# A nanobody against an ArsR family transcriptional regulator

Target, an ArsR family transcriptional regulator: MRNLDPASLDAAALLEAATAATNRSVRAWILRLLRWGAGASNSETLTGLLETIGLRLPRATVEIQGQWLAARGYVRIKQFEHVSVYELTRLGDEVGRGVVVDPEVTPIRLADVEDDEAVLAAVRAPPRPFG

Starting nanobody, numbered sequentially like the target: QVKLQQSGGGLVQPGGSLRLSCAASESVSSDDYMGWYRQAPGNQRELVATINDEGIATYADSVKGRFTISRDNAKNTVYLQMNNLEPGDTAVYYCNLNDLRKSDDDDLYWGQGTQVTVSS

The predicted pose of the binder on its target:
Amino acid sequence: MRNLDPASLDAAALLEAATAATNRSVRAWILRLLRWGAGASNSETLTGLLETIGLRLPRATVEIQGQWLAARGYVRIKQFEHVSVYELTRLGDEVGRGVVVDPEVTPIRLADVEDDEAVLAAVRAPPRPFG
Amino acid sequence: QVKLQQSGGGLVQPGGSLRLSCAASESVSSDDYMGWYRQAPGNQRELVATINDEGIATYADSVKGRFTISRDNAKNTVYLQMNNLEPGDTAVYYCNLNDLRKSDDDDLYWGQGTQVTVSS
């Protein structure tokens, strides 16, 4: 029986935990980025902004997290033929700021953001134009 | 303004059950979410369960399998069935209505709160 070695972690369980932690962080960042972007953004822009702050994710993964947020009423999705637009709700804003707690959304505190110059620069930079 | 009137709650022993109700004063229509949140002393208000206008529910991990959220759109009412209650479930429970039909900042409403106490 190889699964009784306490020094060994189950690789599948570790990957699942890391994925869940990443998802909680991504959800919080999406809510915060929407707040900074006047309450709305699209999946392409969000993917680029997340990458700028160190969360390099496929656009499809960002869209899955957006759908997760919509299922709980934290964003509204307006779907067009080739783009999804996400709008922050009042409840989503409270969850993103940690005023209301959802354990599956790890809130980003203002003190943490204000103390990290690289994060603040990425959040405050104007959106890059794209074709 | 929508008003949310809660009922149910009380004192129950571990392993017991309670059902919470929350009635909205106005019709609840498409594109809304109702939910239950709880707040123990010294803690922030935290998610328990949500349900959208189509009846699709989400749950906090700590209550999955024990709690069931449901809604009756004809009665503008959301329910929380709480089974196999534990002392850690002791809190004031709040319902909410997240009404996405409105475009202004007044689309989030909270009920008055109802105490649930689980004690032997």

All structures and effects on binding described here are computed predictions, not measurements.

## The binding loops and target residues 70 to 91

Binder L100, in the CDR3 loop, rests against target T89 and hydrogen-bonds through its backbone to target R76. What does L to F at position 100 do?

Prediction: The modelled interface deteriorates sharply, with no reliable placement of the binder. The aromatic ring may be too bulky beside target T89.

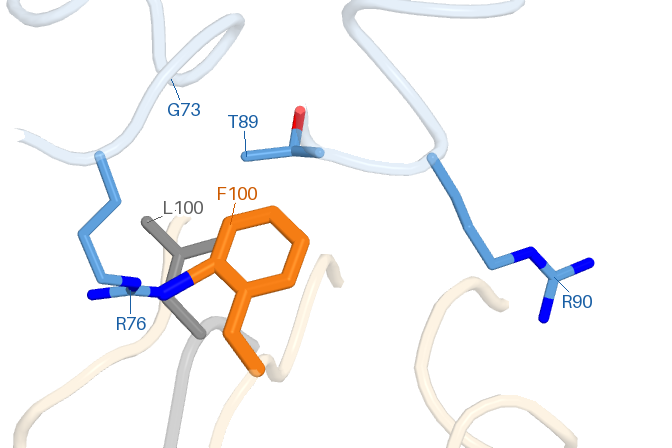
L to F at position 100 near target R76 and T89, with the old side chain gray, the new one orange and target residues blue. Only one of the repeated predictions is pictured each time, with dashes for its possible hydrogen bonds; the text counts only contacts that most of the models share.

Binder Y33, in CDR1, lies along target A71, R72 and G73 and hydrogen-bonds to the backbone of A70. How does Y to K at position 33 fare?

Prediction: It comes out far behind the starting design, without a dependable pose. A flexible, charged lysine probably cannot replace the flat ring, particularly beside the target's positive R72.

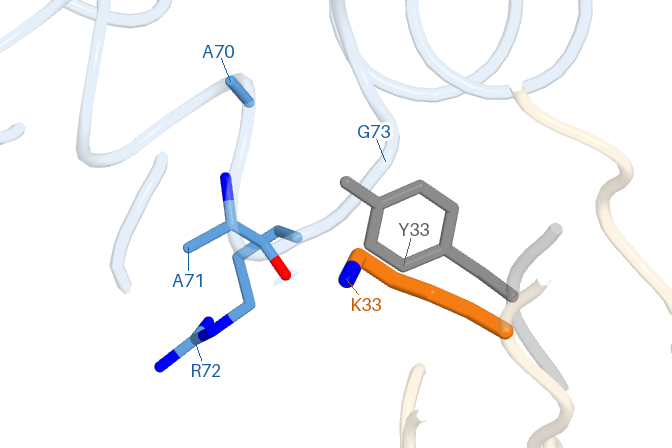
Y to K at position 33, with target A70 through G73.

Binder L108, in CDR3, sits against target R90 and L91. What follows from L to W at position 108?

Prediction: This mutation is expected to reduce affinity greatly. No convincing complex forms, perhaps because tryptophan needs more room than the site offers.

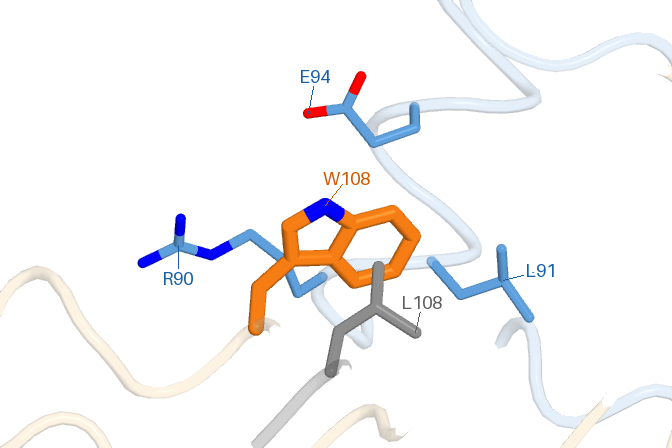
L to W at position 108, with target R90, L91 and E94.

Binder N98 hydrogen-bonds to the target's G73 backbone and touches its L91, while the binder's D105 backbone bonds to target R90. What if N to L at position 98 and D to G at position 105 accompany L to D at position 108, which replaces the leucine against target R90 and L91?

Prediction: The trio falls far behind, and its pose is uncertain. Placing a charge against target L91 may be costly, though this trial isolates no mutation.

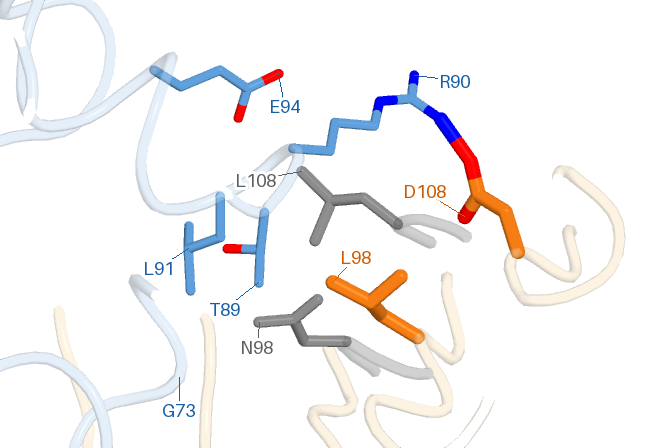
N to L at position 98 and L to D at position 108, with target G73, R90 and L91.

Binder T50 and Y59 only graze target R72, and binder D106 forms a salt bridge with target R90. How do T to P at position 50, Y to L at position 59 and D to E at position 106 fare together?

Prediction: The modelled interface deteriorates badly, leaving no trustworthy pose. Proline could distort the strand leading into CDR2, but either other mutation could contribute.

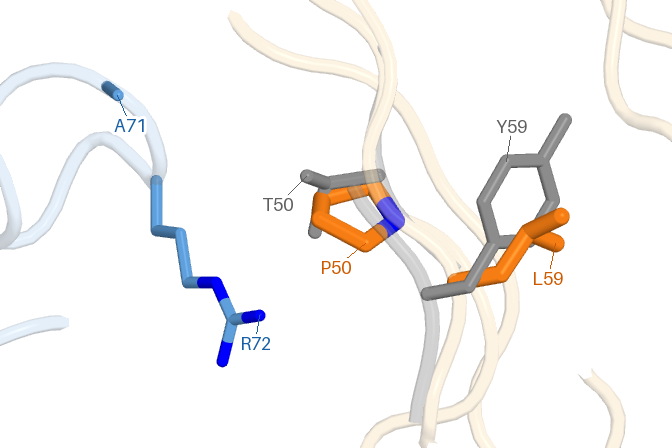
T to P at position 50 and Y to L at position 59, overlaid on the earlier pose near target A71 and R72.

What does L to A at position 108 do, shortening the side chain that meets target R90 and L91?

Prediction: A large loss of affinity is expected, and the binder cannot be placed reliably. Alanine probably gives up too much nonpolar contact. The starting nanobody remains the best design so far.

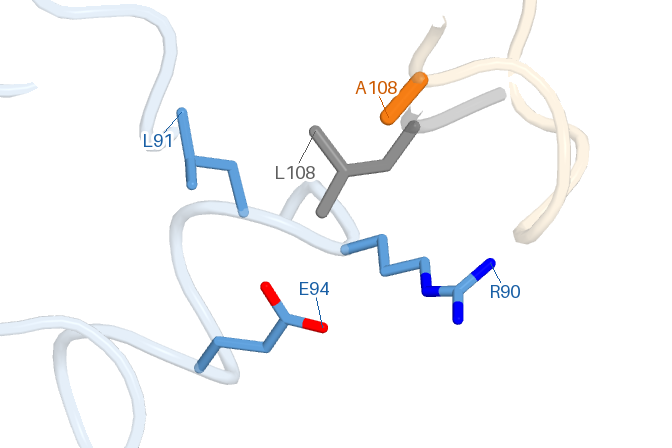
L to A at position 108, with target R90, L91 and E94.

Binder T58 touches and hydrogen-bonds to target R72, binder D104 has no lasting contact, and the D105 backbone bonds to target R90. What comes of combining T to Y at position 58 with D to G at positions 104 and 105?

Prediction: The combination comes out ahead and becomes the best design so far. Y58 lies against target R72, while neither glycine holds a contact. Binder D107 gains a hydrogen bond to the target's R90 backbone, although binder D31 and D106 lose their salt bridges to target R76 and R90. Broader packing or a more flexible loop could explain the gain.

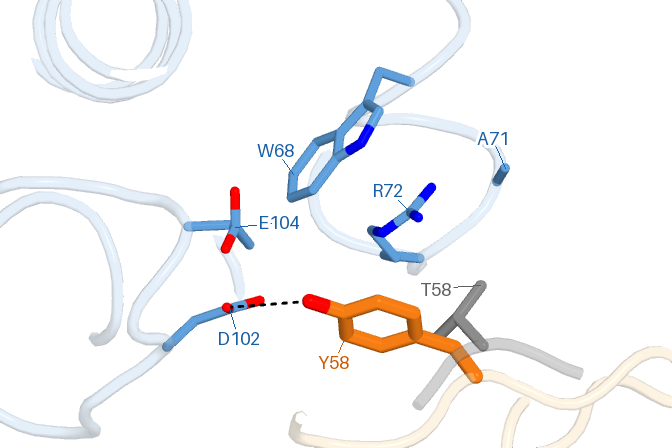
T to Y at position 58, with target W68, A71 and R72.

## CDR3 beside target G73 and R76

Binder N98 bonds to the target's G73 backbone and contacts its L91. What does N to L at position 98 do alone?

Prediction: The modelled interface improves, and the mutation is kept. Leucine gives up the hydrogen bond but nestles against target G73 and L91, suggesting that nonpolar packing matters more here.

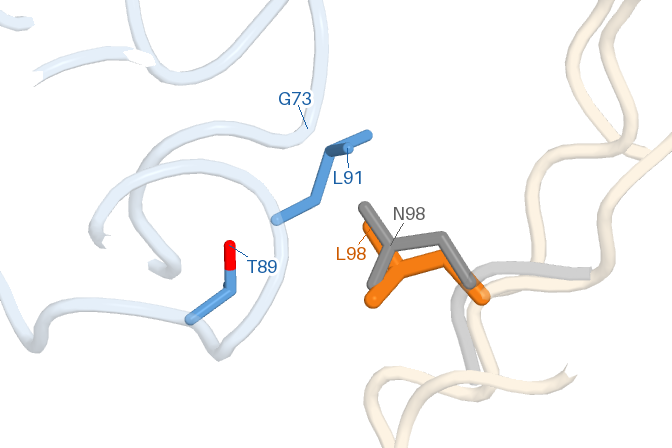
N to L at position 98, with target G73, T89 and L91.

Binder R101 has no consistent partner on the target. How does R to Y at position 101 fare?

Prediction: It is expected to enhance affinity and is carried forward. The binder's backbone now bonds to target R76 from Y101 and G105 instead of L100 and K102. Binder L98 and D106 gain contact with target T89, while binder Y33 loses a bond to the target's A71 backbone. Tyrosine may act by reshaping the loop or by removing positive charge near target R76.

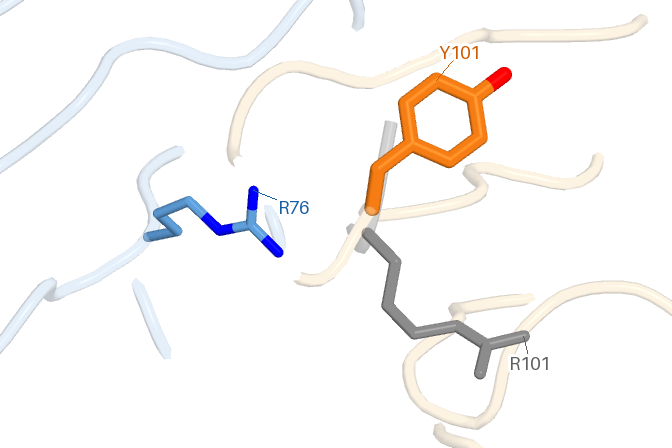
R to Y at position 101, with target R76.

## CDR2, CDR3 and the target's arginines

Binder Y58 leans on target R72. What follows from Y to H at position 58?

Prediction: The two come out about level, so tyrosine stays. Histidine touches target A71 and R72, suggesting that either ring serves.

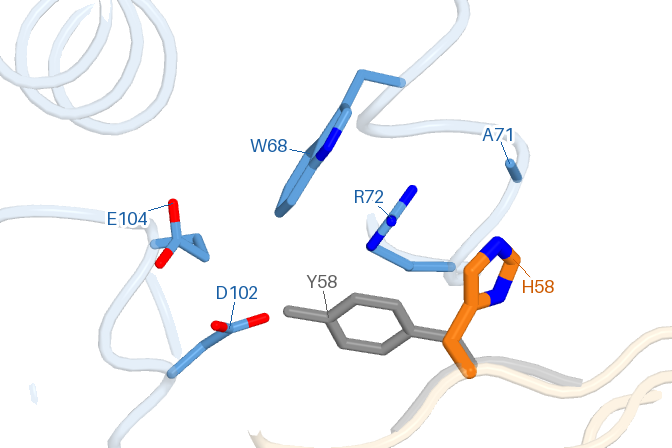
Y to H at position 58, with target W68, A71 and R72.

Binder L108 still contacts target R90 and L91. What does L to E at position 108 do?

Prediction: The variant lands far behind the best design so far, with no credible pose. Glutamate could in principle pair with target R90, but that apparently cannot replace leucine's packing.

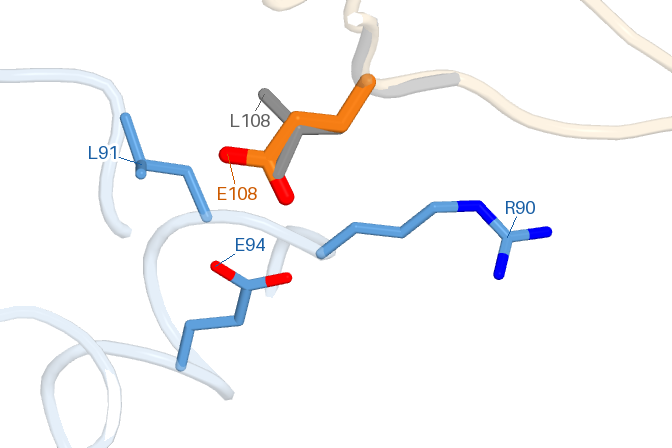
L to E at position 108, overlaid on the earlier pose near target R90, L91 and E94.

Binder N52 makes no sustained contact with the target. How does N to D at position 52 fare?

Prediction: Expected affinity is essentially unchanged, and the mutation is not kept. Aspartate also finds no partner, which probably explains the indifference.

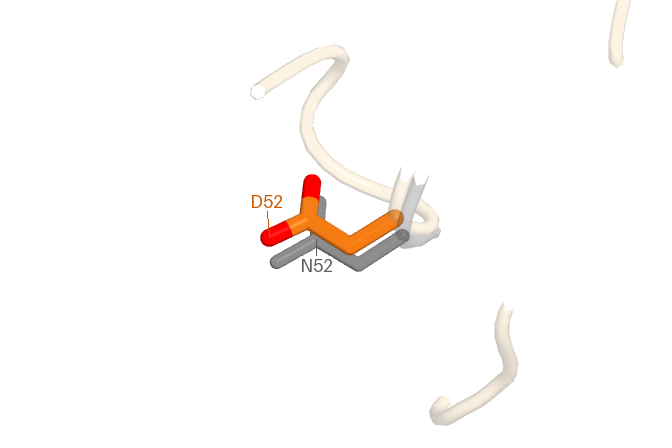
N to D at position 52, with no target residue close enough to draw.

Binder L98 touches target G73, T89 and L91, the binder's Y101 backbone bonds to target R76, and binder L108 meets target R90 and L91. What results from L to F at position 98, Y to D at position 101 and L to I at position 108?

Prediction: The modelled interface deteriorates greatly, and all three are dropped. F98 and I108 keep the same partners, but D101 only brushes target R76, and binder G105 loses its bond to that arginine. New contacts from binder Y33, E46 and L100 do not compensate. A looser hold on target R76 is plausible, though no single mutation can be blamed.

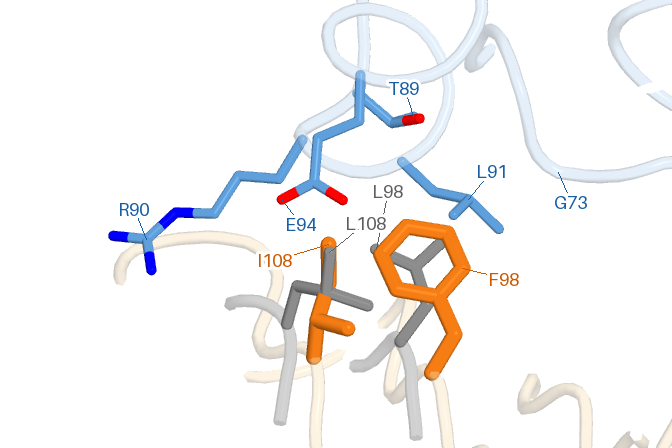
L to F at position 98 and L to I at position 108, with target G73, T89, R90 and L91.

Binder G105 hydrogen-bonds through its backbone to target R76. What does G to L at position 105 do?

Prediction: It comes out behind, so glycine stays. Leucine reaches target L88, T89 and R90, but the binder's backbone bonds to target R76 move from positions 101 and 105 to 99 and 100, and binder D106 leaves target T89. Glycine may permit a loop shape worth more than the added packing.

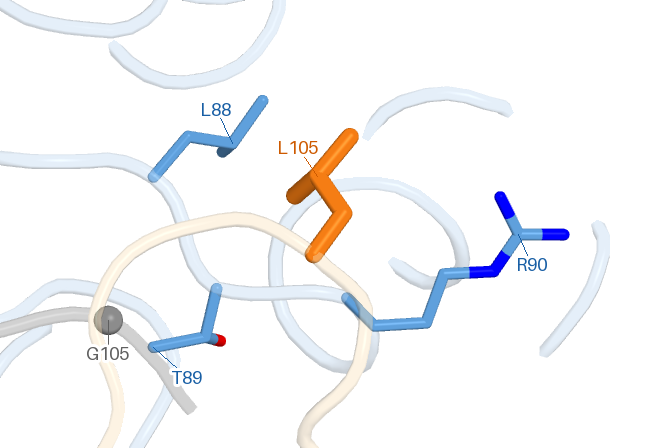
G to L at position 105, with the old binder overlaid on the new pose near target L88, T89 and R90.

Binder E54, in CDR2, has no stable contact with the target. What follows from E to D at position 54?

Prediction: The modelled interface holds steady, and glutamate is retained. The shorter acid keeps the charge and likewise engages nothing, so it probably has little to alter.

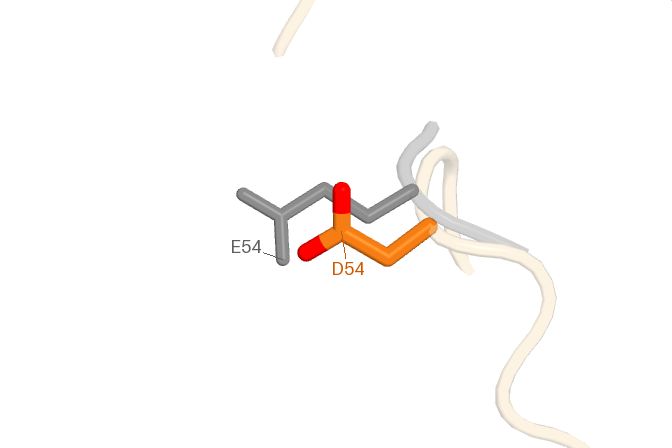
E to D at position 54, with no target residue near enough to show.

Binder S103, in CDR3, also lacks a steady partner. How does S to I at position 103 fare?

Prediction: It is expected to reduce affinity and is set aside. Isoleucine merely skims target R76 and E87, while binder D107 loses a salt bridge with target R90. The branched side chain may shift the loop.

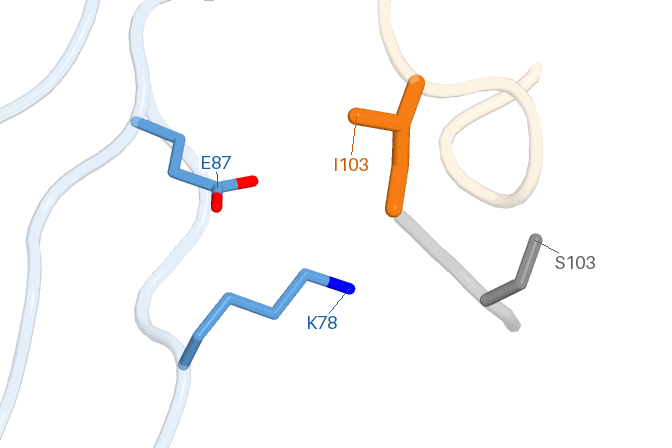
S to I at position 103, with the old binder overlaid on the new pose near target K78 and E87.

Binder D106 touches target T89 and R90, with hydrogen bonds from its own backbone to R90 and to that arginine's backbone. What does D to A at position 106 do?

Prediction: Alanine comes out behind and is not adopted. It holds no target contact, and the binder's backbone bonds to target R76 shift from Y101 and G105 to L100. Aspartate probably helps anchor the loop.

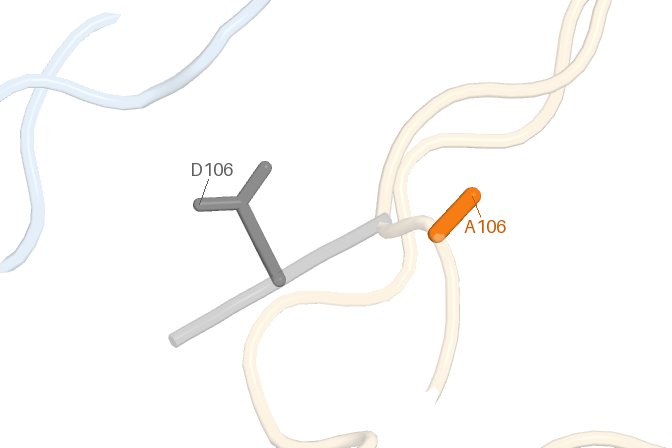
D to A at position 106, with the old binder overlaid on the new pose and no target residue close enough to draw.

## The whole interface

The best design overall comes out far ahead of the start in the prediction, with a confidently modelled interface. It carries T to Y at position 58, N to L at position 98, R to Y at position 101, and D to G at positions 104 and 105.

Its sequence: QVKLQQSGGGLVQPGGSLRLSCAASESVSSDDYMGWYRQAPGNQRELVATINDEGIAYYADSVKGRFTISRDNAKNTVYLQMNNLEPGDTAVYYCNLLDLYKSGGDDLYWGQGTQVTVSS

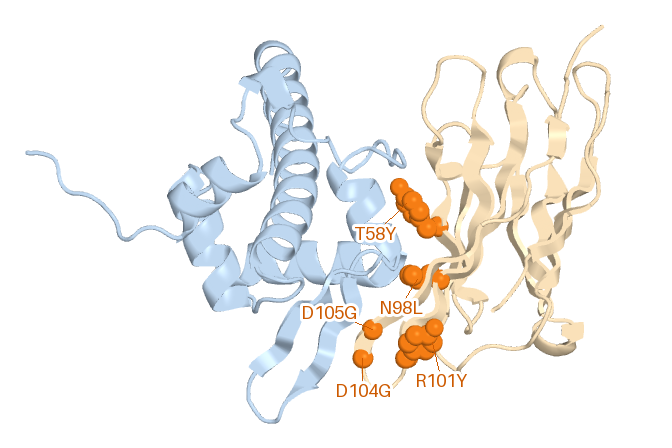
The final complex, with the target pale blue, the binder pale orange and side chains that differ from the start as orange spheres.

The predictions favor leucines at binder positions 98, 100 and 108, covering target G73, R76 and T89 through L91. They also favor rings against target R72: tyrosine at binder position 33, and tyrosine or histidine at 58. In CDR3, Y101 and G105 offer backbone bonds to target R76, while the binder's acidic D106 and D107 engage target R90. Binder framework residues Y37, Q44 through L47 and W110 meet the target loop around V100 and V101, though no trial tests them.

The predictions disfavor tryptophan, alanine or an acid at binder position 108, phenylalanine at 100, lysine at 33, alanine at 106, and bulky nonpolar side chains at 103 or 105. Conservative mutations at 52 and 54 make little predicted difference.